A minibinder against a BFN domain-containing protein

The target was a BFN domain-containing protein from Actinoalloteichus.

Target sequence: MIYHDVSFAVPISATLVGPRDRRQPVIVTIDRTQGRVLLQLGGRTARGLAALEPQQAEVLCRVLRAPRALSRLLPALGPGLAIRVLWVRTSADAVELSLSGRGALTDVWRLERAPARELADSVQKGVRLLCTPVGATCP

Starting binder sequence: DDDNEVINDAESQYKQYRFKKNSKEFLRVLIDFLEDLLAEKEAEAAGGGGSSDQKEFIKRLKKLLKKLKKRLKKVEKKQ

Predicted structure:
């Protein structure tokens, strides 16, 4: 089971891709118990959850910031520690996110470059928080 | 181009993950993802007449899926 240890929560505005684009949040939190950065596509739902090991979260940051087309499939955990795959990919002017696995949302979430950098910053902050003992000085 | 990276990345991720404890579950999820992607791409090709690049991507994806499904069967027999 993944416990949400919400020491911070940062919503990033993204677009649900479809016939009519809709603004939806991508939320970043952490779980200190499991040592994972939690990405939730489309709000705080179990269907949008991708819990990433710090190494995978760092790969996510690199793709989110990539200046050229780049794509990565990232192993993640959903509810009940079920394995999921987060697909992150860049295009000329945007980054797209989607999930696969049991009970996952199959929608596509698009972020333009500025929100993608915000998401990368938040995910990186999550990684830093996981590496910092509680009560330690943070930069 | 971006599509071809997905095939390369999927194979690379499996090769890195295949010796880990949860490799069977990862392989199942990866296969499911690729089957969904294949279905999406086949629907796009049918609707739009399909480019030669798109047809080649579909062919490569089918090849990879066949390979991964064979590997899953081998791993399941060991269990």
């Amino acid at each position: 089971m993944i416990y949400h240890d919400v020491s911070f929560a940062v919503p990033i505005s993204a677009t649900l891709v479809g016939p009519r684009d809709r603004r939806q949040p991508v939320i970043v939190t952490i779980d200190r118990t499991q040592g994972r950065v939690l990405l939730q596509l489309g709000g705080r739902t179990a269907r949008g959850l991708a819990a990433l090991e710090p190494q995978q979260a760092e790969v996510l940051c690199r793709v989110l910031r990539a200046p050229r087309a780049l794509s990565r499939l990232l192993p993640a955990l959903g509810p009940g520690l079920a394995i999921r795959v987060l697909w992150v990919r860049t295009s000329a002017d945007a980054v797209e996110l989607s999930l696969s696995g049991r009970g996952a949302l199959t929608d596509v979430w698009r972020l333009e470059r500025a929100p993608a950098r915000e998401l990368a910053d938040s995910v990186q902050k999550g990684v830093r928080l996981l590496c910092t003992p509680v009560g330690a000085t943070c930069p | 181009d971006d599509d071809n990276e997905v095939i390369n990345d999927a194979e690379s991720q499996y090769k890195q993950y295949r010796f880990k404890k949860n490799s069977k579950e990862f392989l199942r999820v990866l296969i499911d993802f690729l089957e969904d992607l294949l279905a999406e791409k086949e629907a796009e090709a049918a609707g739009g007449g399909g480019s030669s690049d798109q047809k080649e991507f579909i062919k490569r994806l089918k090849k990879l899926l066949k390979k991964l499904k064979k590997r899953l069967k081998k791993v399941e027999k060991k269990q």

All structures and binding effects described here were computed, and none was measured.

With Glu5Ser/Glu25Phe/Phe33Leu, the binder was predicted to form its complex far less readily. In the starting design, Glu5 hydrogen-bonded to the backbone of target Ser71, Glu25 lay against target Ile83, and Phe33 covered target Leu73, Trp87 and Ser100. The variant could not be placed reliably, so the cost could not be traced to one substitution.

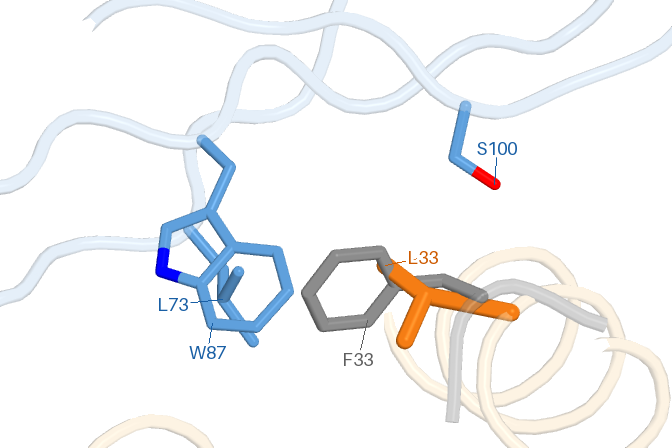
Phe33Leu beside target Leu73, Trp87 and Ser100, with the old side chain gray, the new one orange and target residues blue. The close-ups each come from a single predicted structure, whose polar contacts are dashed; only those that persist from model to model count as bonds in the text.

For Asp9Glu/Asn22Tyr, the computed verdict was a loss. Asp9, in the first helix, had touched target Arg72 and hydrogen-bonded to the backbone of target Leu73, while the loop residue Asn22 met target Ile83. Glutamate keeps the charge but may reach too far for that bond, although the variant's position was too uncertain to tell.

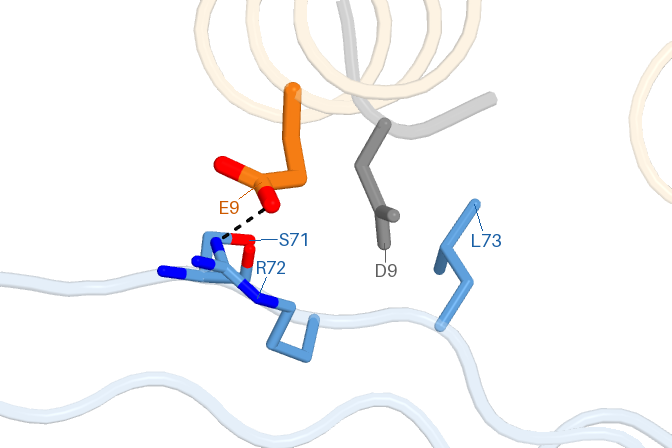
Asp9Glu beside target Ser71, Arg72 and Leu73.

The Asp9Leu/Ala10Ile variant looked, in prediction, like a much weaker binder than the working design. No dependable arrangement emerged. Leucine cannot make the side-chain hydrogen bond of Asp9, and isoleucine added bulk where Ala10 had only grazed target Leu73.

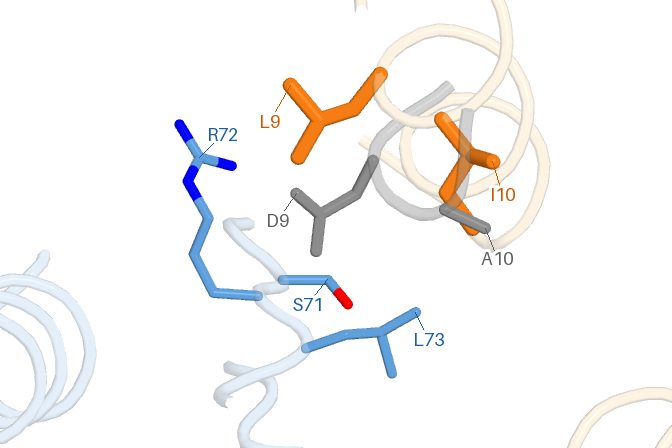
Asp9Leu/Ala10Ile overlaid on the earlier pose, with target Ser71, Arg72 and Leu73.

Given Gln13Pro/Asn22Lys, the complex was expected to form less readily. Gln13 had rested on target Leu73 and hydrogen-bonded to its backbone. Proline would remove that bond and might kink the first helix, but the model was too uncertain to separate this from the change at position 22.

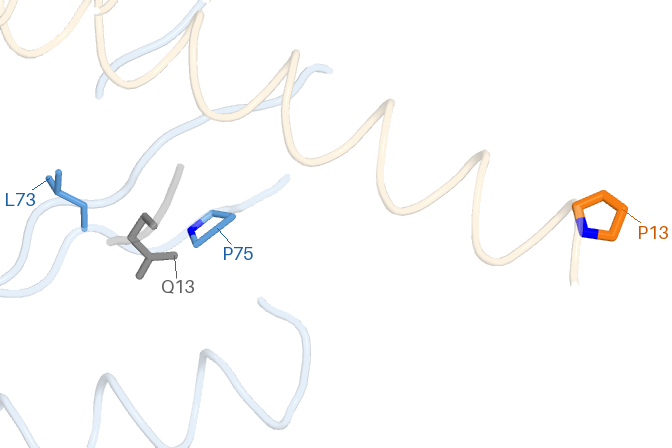
Gln13Pro overlaid on the earlier pose, with target Leu73 and Pro75.

The modelled result of Glu5Gln/Gln13Ala was a large gain. Both positions gave up hydrogen bonds to the target backbone: Gln5 now lay against target Arg72, and Ala13 just brushed target Pro75. Meanwhile Asp9 gained a salt bridge with target Arg72, Val6 reached target Ser71, and Val29 reached target Gly101. Removing the long polar side chain at position 13 may have let the helix settle better, though neither substitution was tried alone. This variant became the working design.

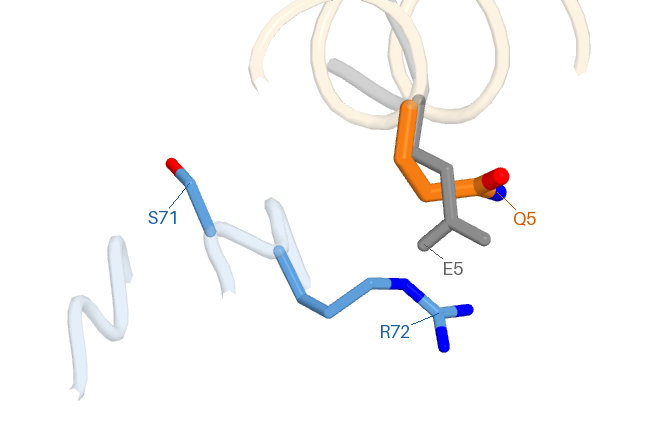
Glu5Gln beside target Ser71 and Arg72, with the old binder overlaid on the new pose.

Ala10Leu/Tyr17Phe/Leu30Tyr appeared to make a much weaker binder in the calculations. Ala10 and Leu30 had skimmed target Leu73, and Tyr17 had lain on target Pro75. Larger side chains at positions 10 and 30 could have crowded the interface, but there was no trustworthy placement to confirm it.

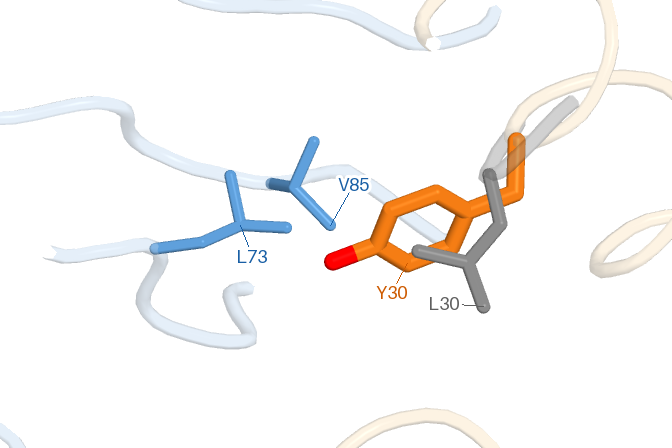
Leu30Tyr overlaid on the earlier pose, with target Leu73 and Val85.

After Gln5Phe/Val29Ile/Leu30Asn, complex formation was predicted to be far less favorable, and the binding mode was unresolved. Gln5 had adjoined target Arg72, while Val29, in the second helix, sat among target Ile83, Arg84, Val85 and Gly101. That site may have had little spare room, and asparagine put a polar group near target Leu73 and Val85.

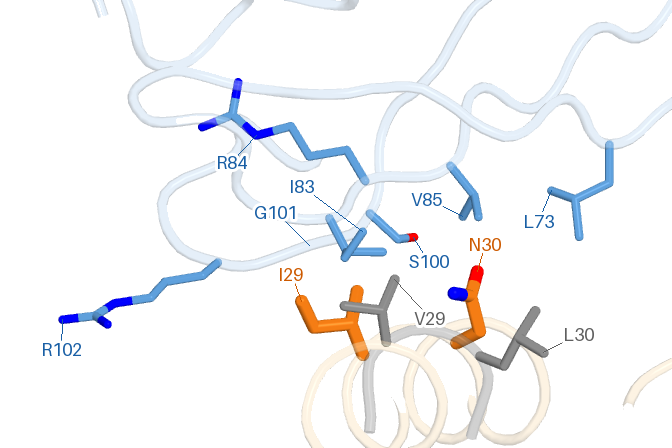
Val29Ile/Leu30Asn overlaid on the earlier pose, with target residues including Leu73, Ile83, Val85 and Gly101.

Asn22Gln/Phe33Leu was computed to bring a large loss. Gln22 kept its contact with target Ile83 and added a hydrogen bond to the backbone of target Leu81. Leu33 touched the same target residues as Phe33: Leu73, Val85, Trp87 and Ser100. Elsewhere, Tyr17 gained target Ile83, while Val29 lost it and target Arg84. These changes did not readily explain the drop, although leucine may fill this largely nonpolar site less well than an aromatic ring.

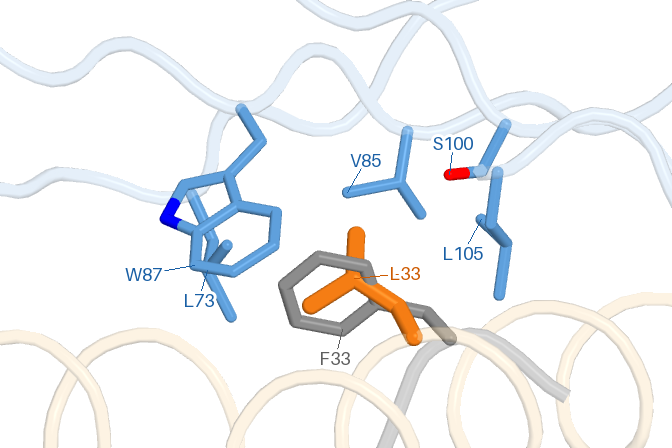
Phe33Leu among target Leu73, Val85, Trp87, Ser100 and Leu105.

The Asp2Trp/Val29Leu/Glu40Trp variant was modelled as a far poorer binder, with no well-defined position on the target. It put a bulky ring where Asp2 had touched target Leu70, enlarged residue 29, and removed the acid through which Glu40 had formed a salt bridge with target Arg89.

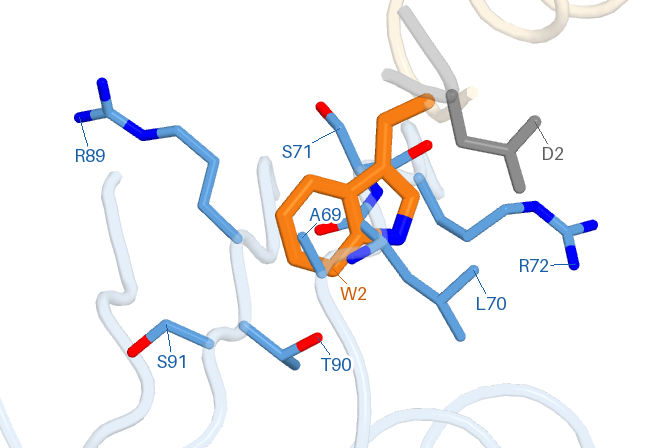
Asp2Trp overlaid on the earlier pose, with target residues including Ala69, Leu70, Ser71 and Arg89.

With Glu25Asp/Leu37Asn, the binder was expected to associate far less readily. Glu25 had both touched target Ile83 and hydrogen-bonded to its backbone, and Leu37 had leaned on target Trp87. Although the variant's placement was doubtful, aspartate was plausibly too short for the first role and asparagine too polar for the second.

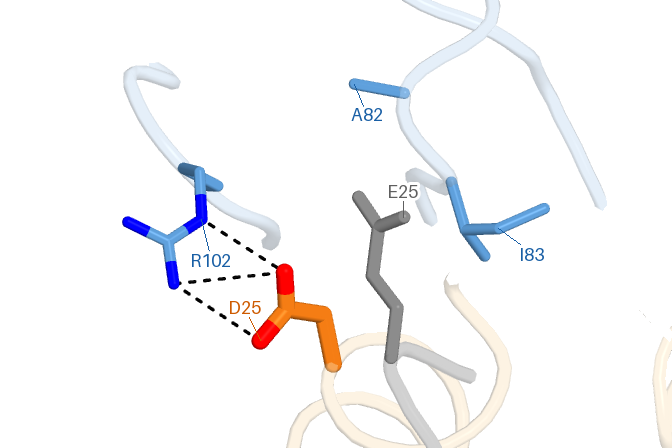
Glu25Asp beside target Ala82, Ile83 and Arg102.

The predicted verdict on Asp3Lys/Val29Asp was a large loss. Asp3 had only brushed target Ser71, and Lys3 found no lasting partner. Asp29 abandoned the target's Ile83 and Val85 to touch its Ser100 and hydrogen-bond to its Gly101 backbone. The binder shifted, so that Tyr17 and Lys20 met target Ile83, while Glu25 lost it and Phe33 lost target Leu73. A charge at position 29 probably suited this nonpolar patch poorly.

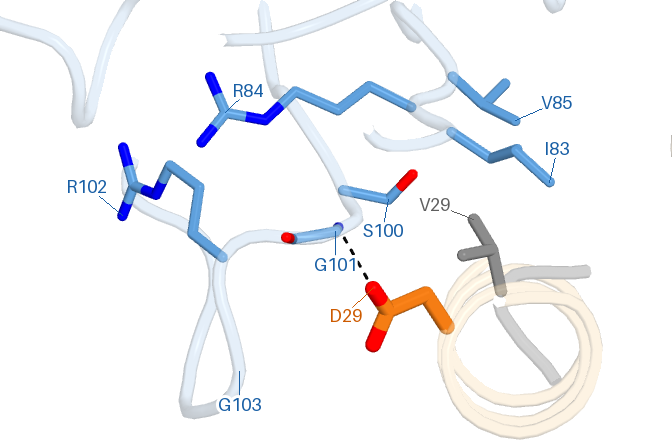
Val29Asp with target residues including Ile83, Val85, Ser100 and Gly101.

Glu25Lys/Asp36Asn looked, by computation, like a much weaker binder, and its pose was uncertain. Asp36 had made no persistent contact, so suspicion fell on position 25, where lysine cannot accept a hydrogen bond from the backbone of target Ile83 and would bring positive charge near target Arg102.

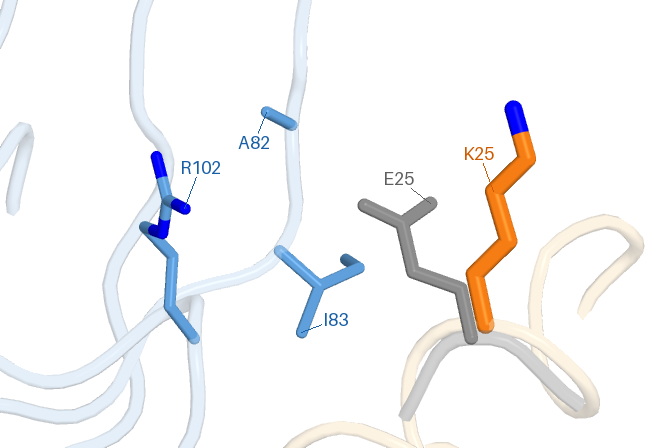
Glu25Lys beside target Ala82, Ile83 and Arg102.

Given Asp2Pro/Gln16Met, the complex was predicted to form more readily. Where Asp2 had touched target Leu70, Pro2 rested on target Ala69, and its backbone hydrogen-bonded to that of target Ser71. Residue 16 made no lasting contact before or after, and Phe33 lost target Ser100. Proline may have steadied the binder's amino terminus for backbone pairing, though a contribution from methionine could not be excluded. Both substitutions entered the working design.

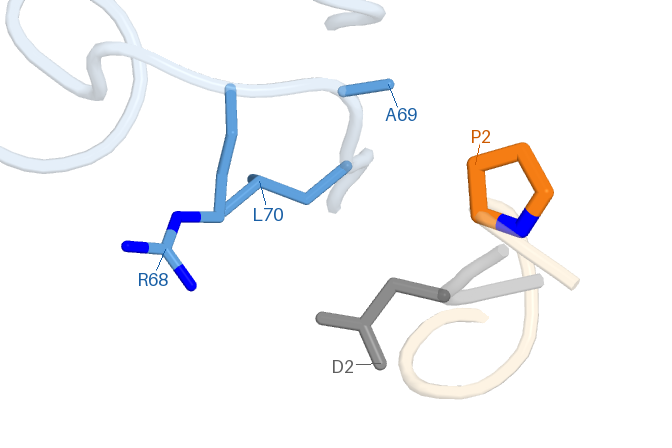
Asp2Pro beside target Arg68, Ala69 and Leu70.

For Pro2Ile/Tyr17Trp/Glu25Asp, the modelled outcome was a large loss. Ile2 touched target Ala69, Leu70 and Ser71 but lacked the backbone pairing. Gln5 left target Arg72 to bond to the backbone of target Ser71, a residue with which Asp3 and Val6 lost contact. Trp17 stayed on target Pro75. Asp25 hardly reached target Ile83 and made no hydrogen bond to it, again suggesting a need for glutamate's length.

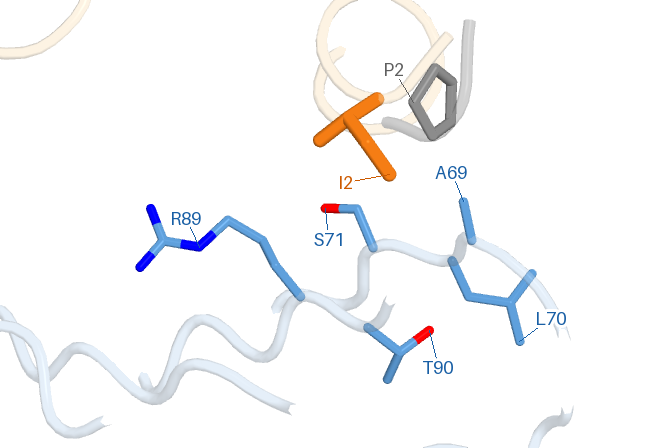
Pro2Ile with target Ala69, Leu70, Ser71, Arg89 and Thr90.

The Glu25Gln/Leu37Pro/Glu40Pro variant was predicted to be a far weaker binder than the working design. It sat differently on the target: Gln25 left target Ile83 and merely grazed target Ser100, while the prolines kept neither the contact with target Trp87 nor the salt bridge with target Arg89. Two prolines probably distorted the second helix, so little could be concluded about glutamine itself.

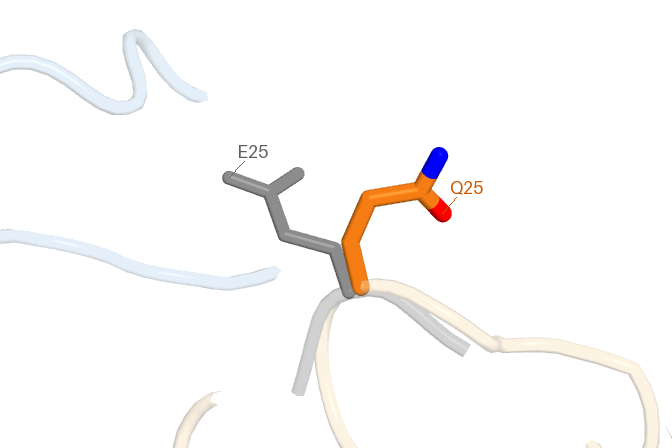
Glu25Gln, with the old binder overlaid on the new pose and no target residue near enough to draw.

With Ala13Ile/Phe19Gly/Phe26Pro, the complex was expected to form more readily. Ala13 had scarcely reached target Pro75, whereas Ile13 fitted against target Leu73, Leu74, Pro75 and Val85. Pro26 kept the contact with target Ile83, lying early in its helix where proline is more easily tolerated, and residue 19 remained without a steady partner. Met16 gained target Pro75 and Val29 gained target Ser100, while Asn22 and Val29 lost target Ile83. Filling the nonpolar patch at position 13 was the likeliest benefit, though it was not isolated. All three substitutions were kept.

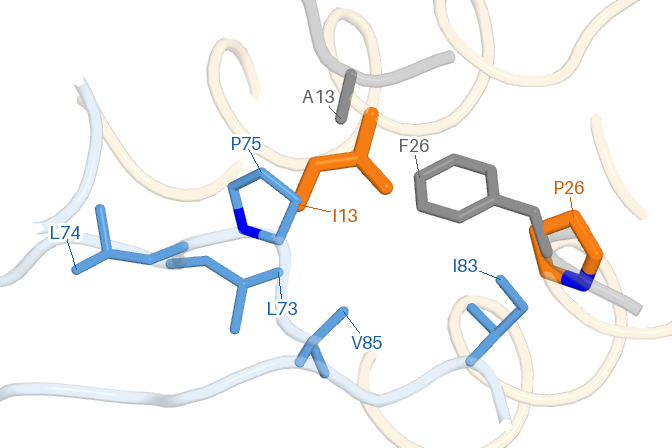
Ala13Ile/Phe26Pro with target Leu73, Leu74, Pro75, Ile83 and Val85.

This last variant was the best overall, with a confidently modelled interface and much stronger predicted binding than the start. It carried Asp2Pro/Glu5Gln/Gln13Ile/Gln16Met/Phe19Gly/Phe26Pro.

Final binder sequence: DPDNQVINDAESIYKMYRGKKNSKEPLRVLIDFLEDLLAEKEAEAAGGGGSSDQKEFIKRLKKLLKKLKKRLKKVEKKQ

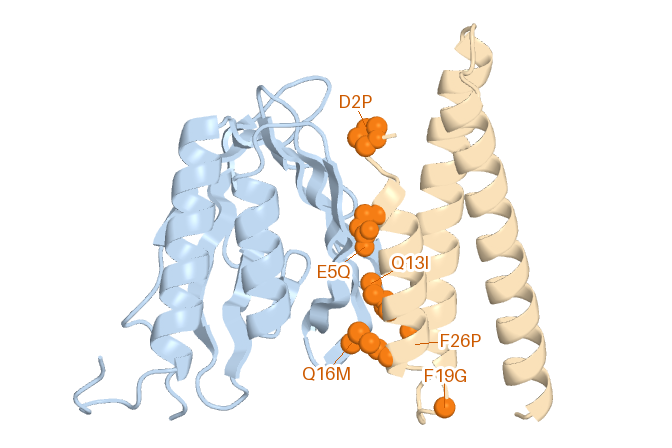
The final complex, with the target pale blue, the binder pale orange and side chains that differ from the start as orange spheres.

For this target, the predictions favored a nonpolar center on the binder: Ile13 over the target's Leu73, Pro75 and Val85, a compact Val29 on its Val85 and Gly101, and Phe33 and Leu37 on its Trp87. Around that center they favored acids of particular reach. Asp9 and Glu25 bonded to the target backbone at Leu73 and Ile83 and paired with its Arg72 and Arg102, while Asp3 and Glu40 paired with its Arg89. Pro2 suited backbone pairing with target Ser71.

They disfavored variants that changed the length or charge of residues 9 and 25, added bulk or charge at 29, shrank Phe33, or placed proline well inside a helix. Because substitutions always came in groups, each of these preferences remained an inference.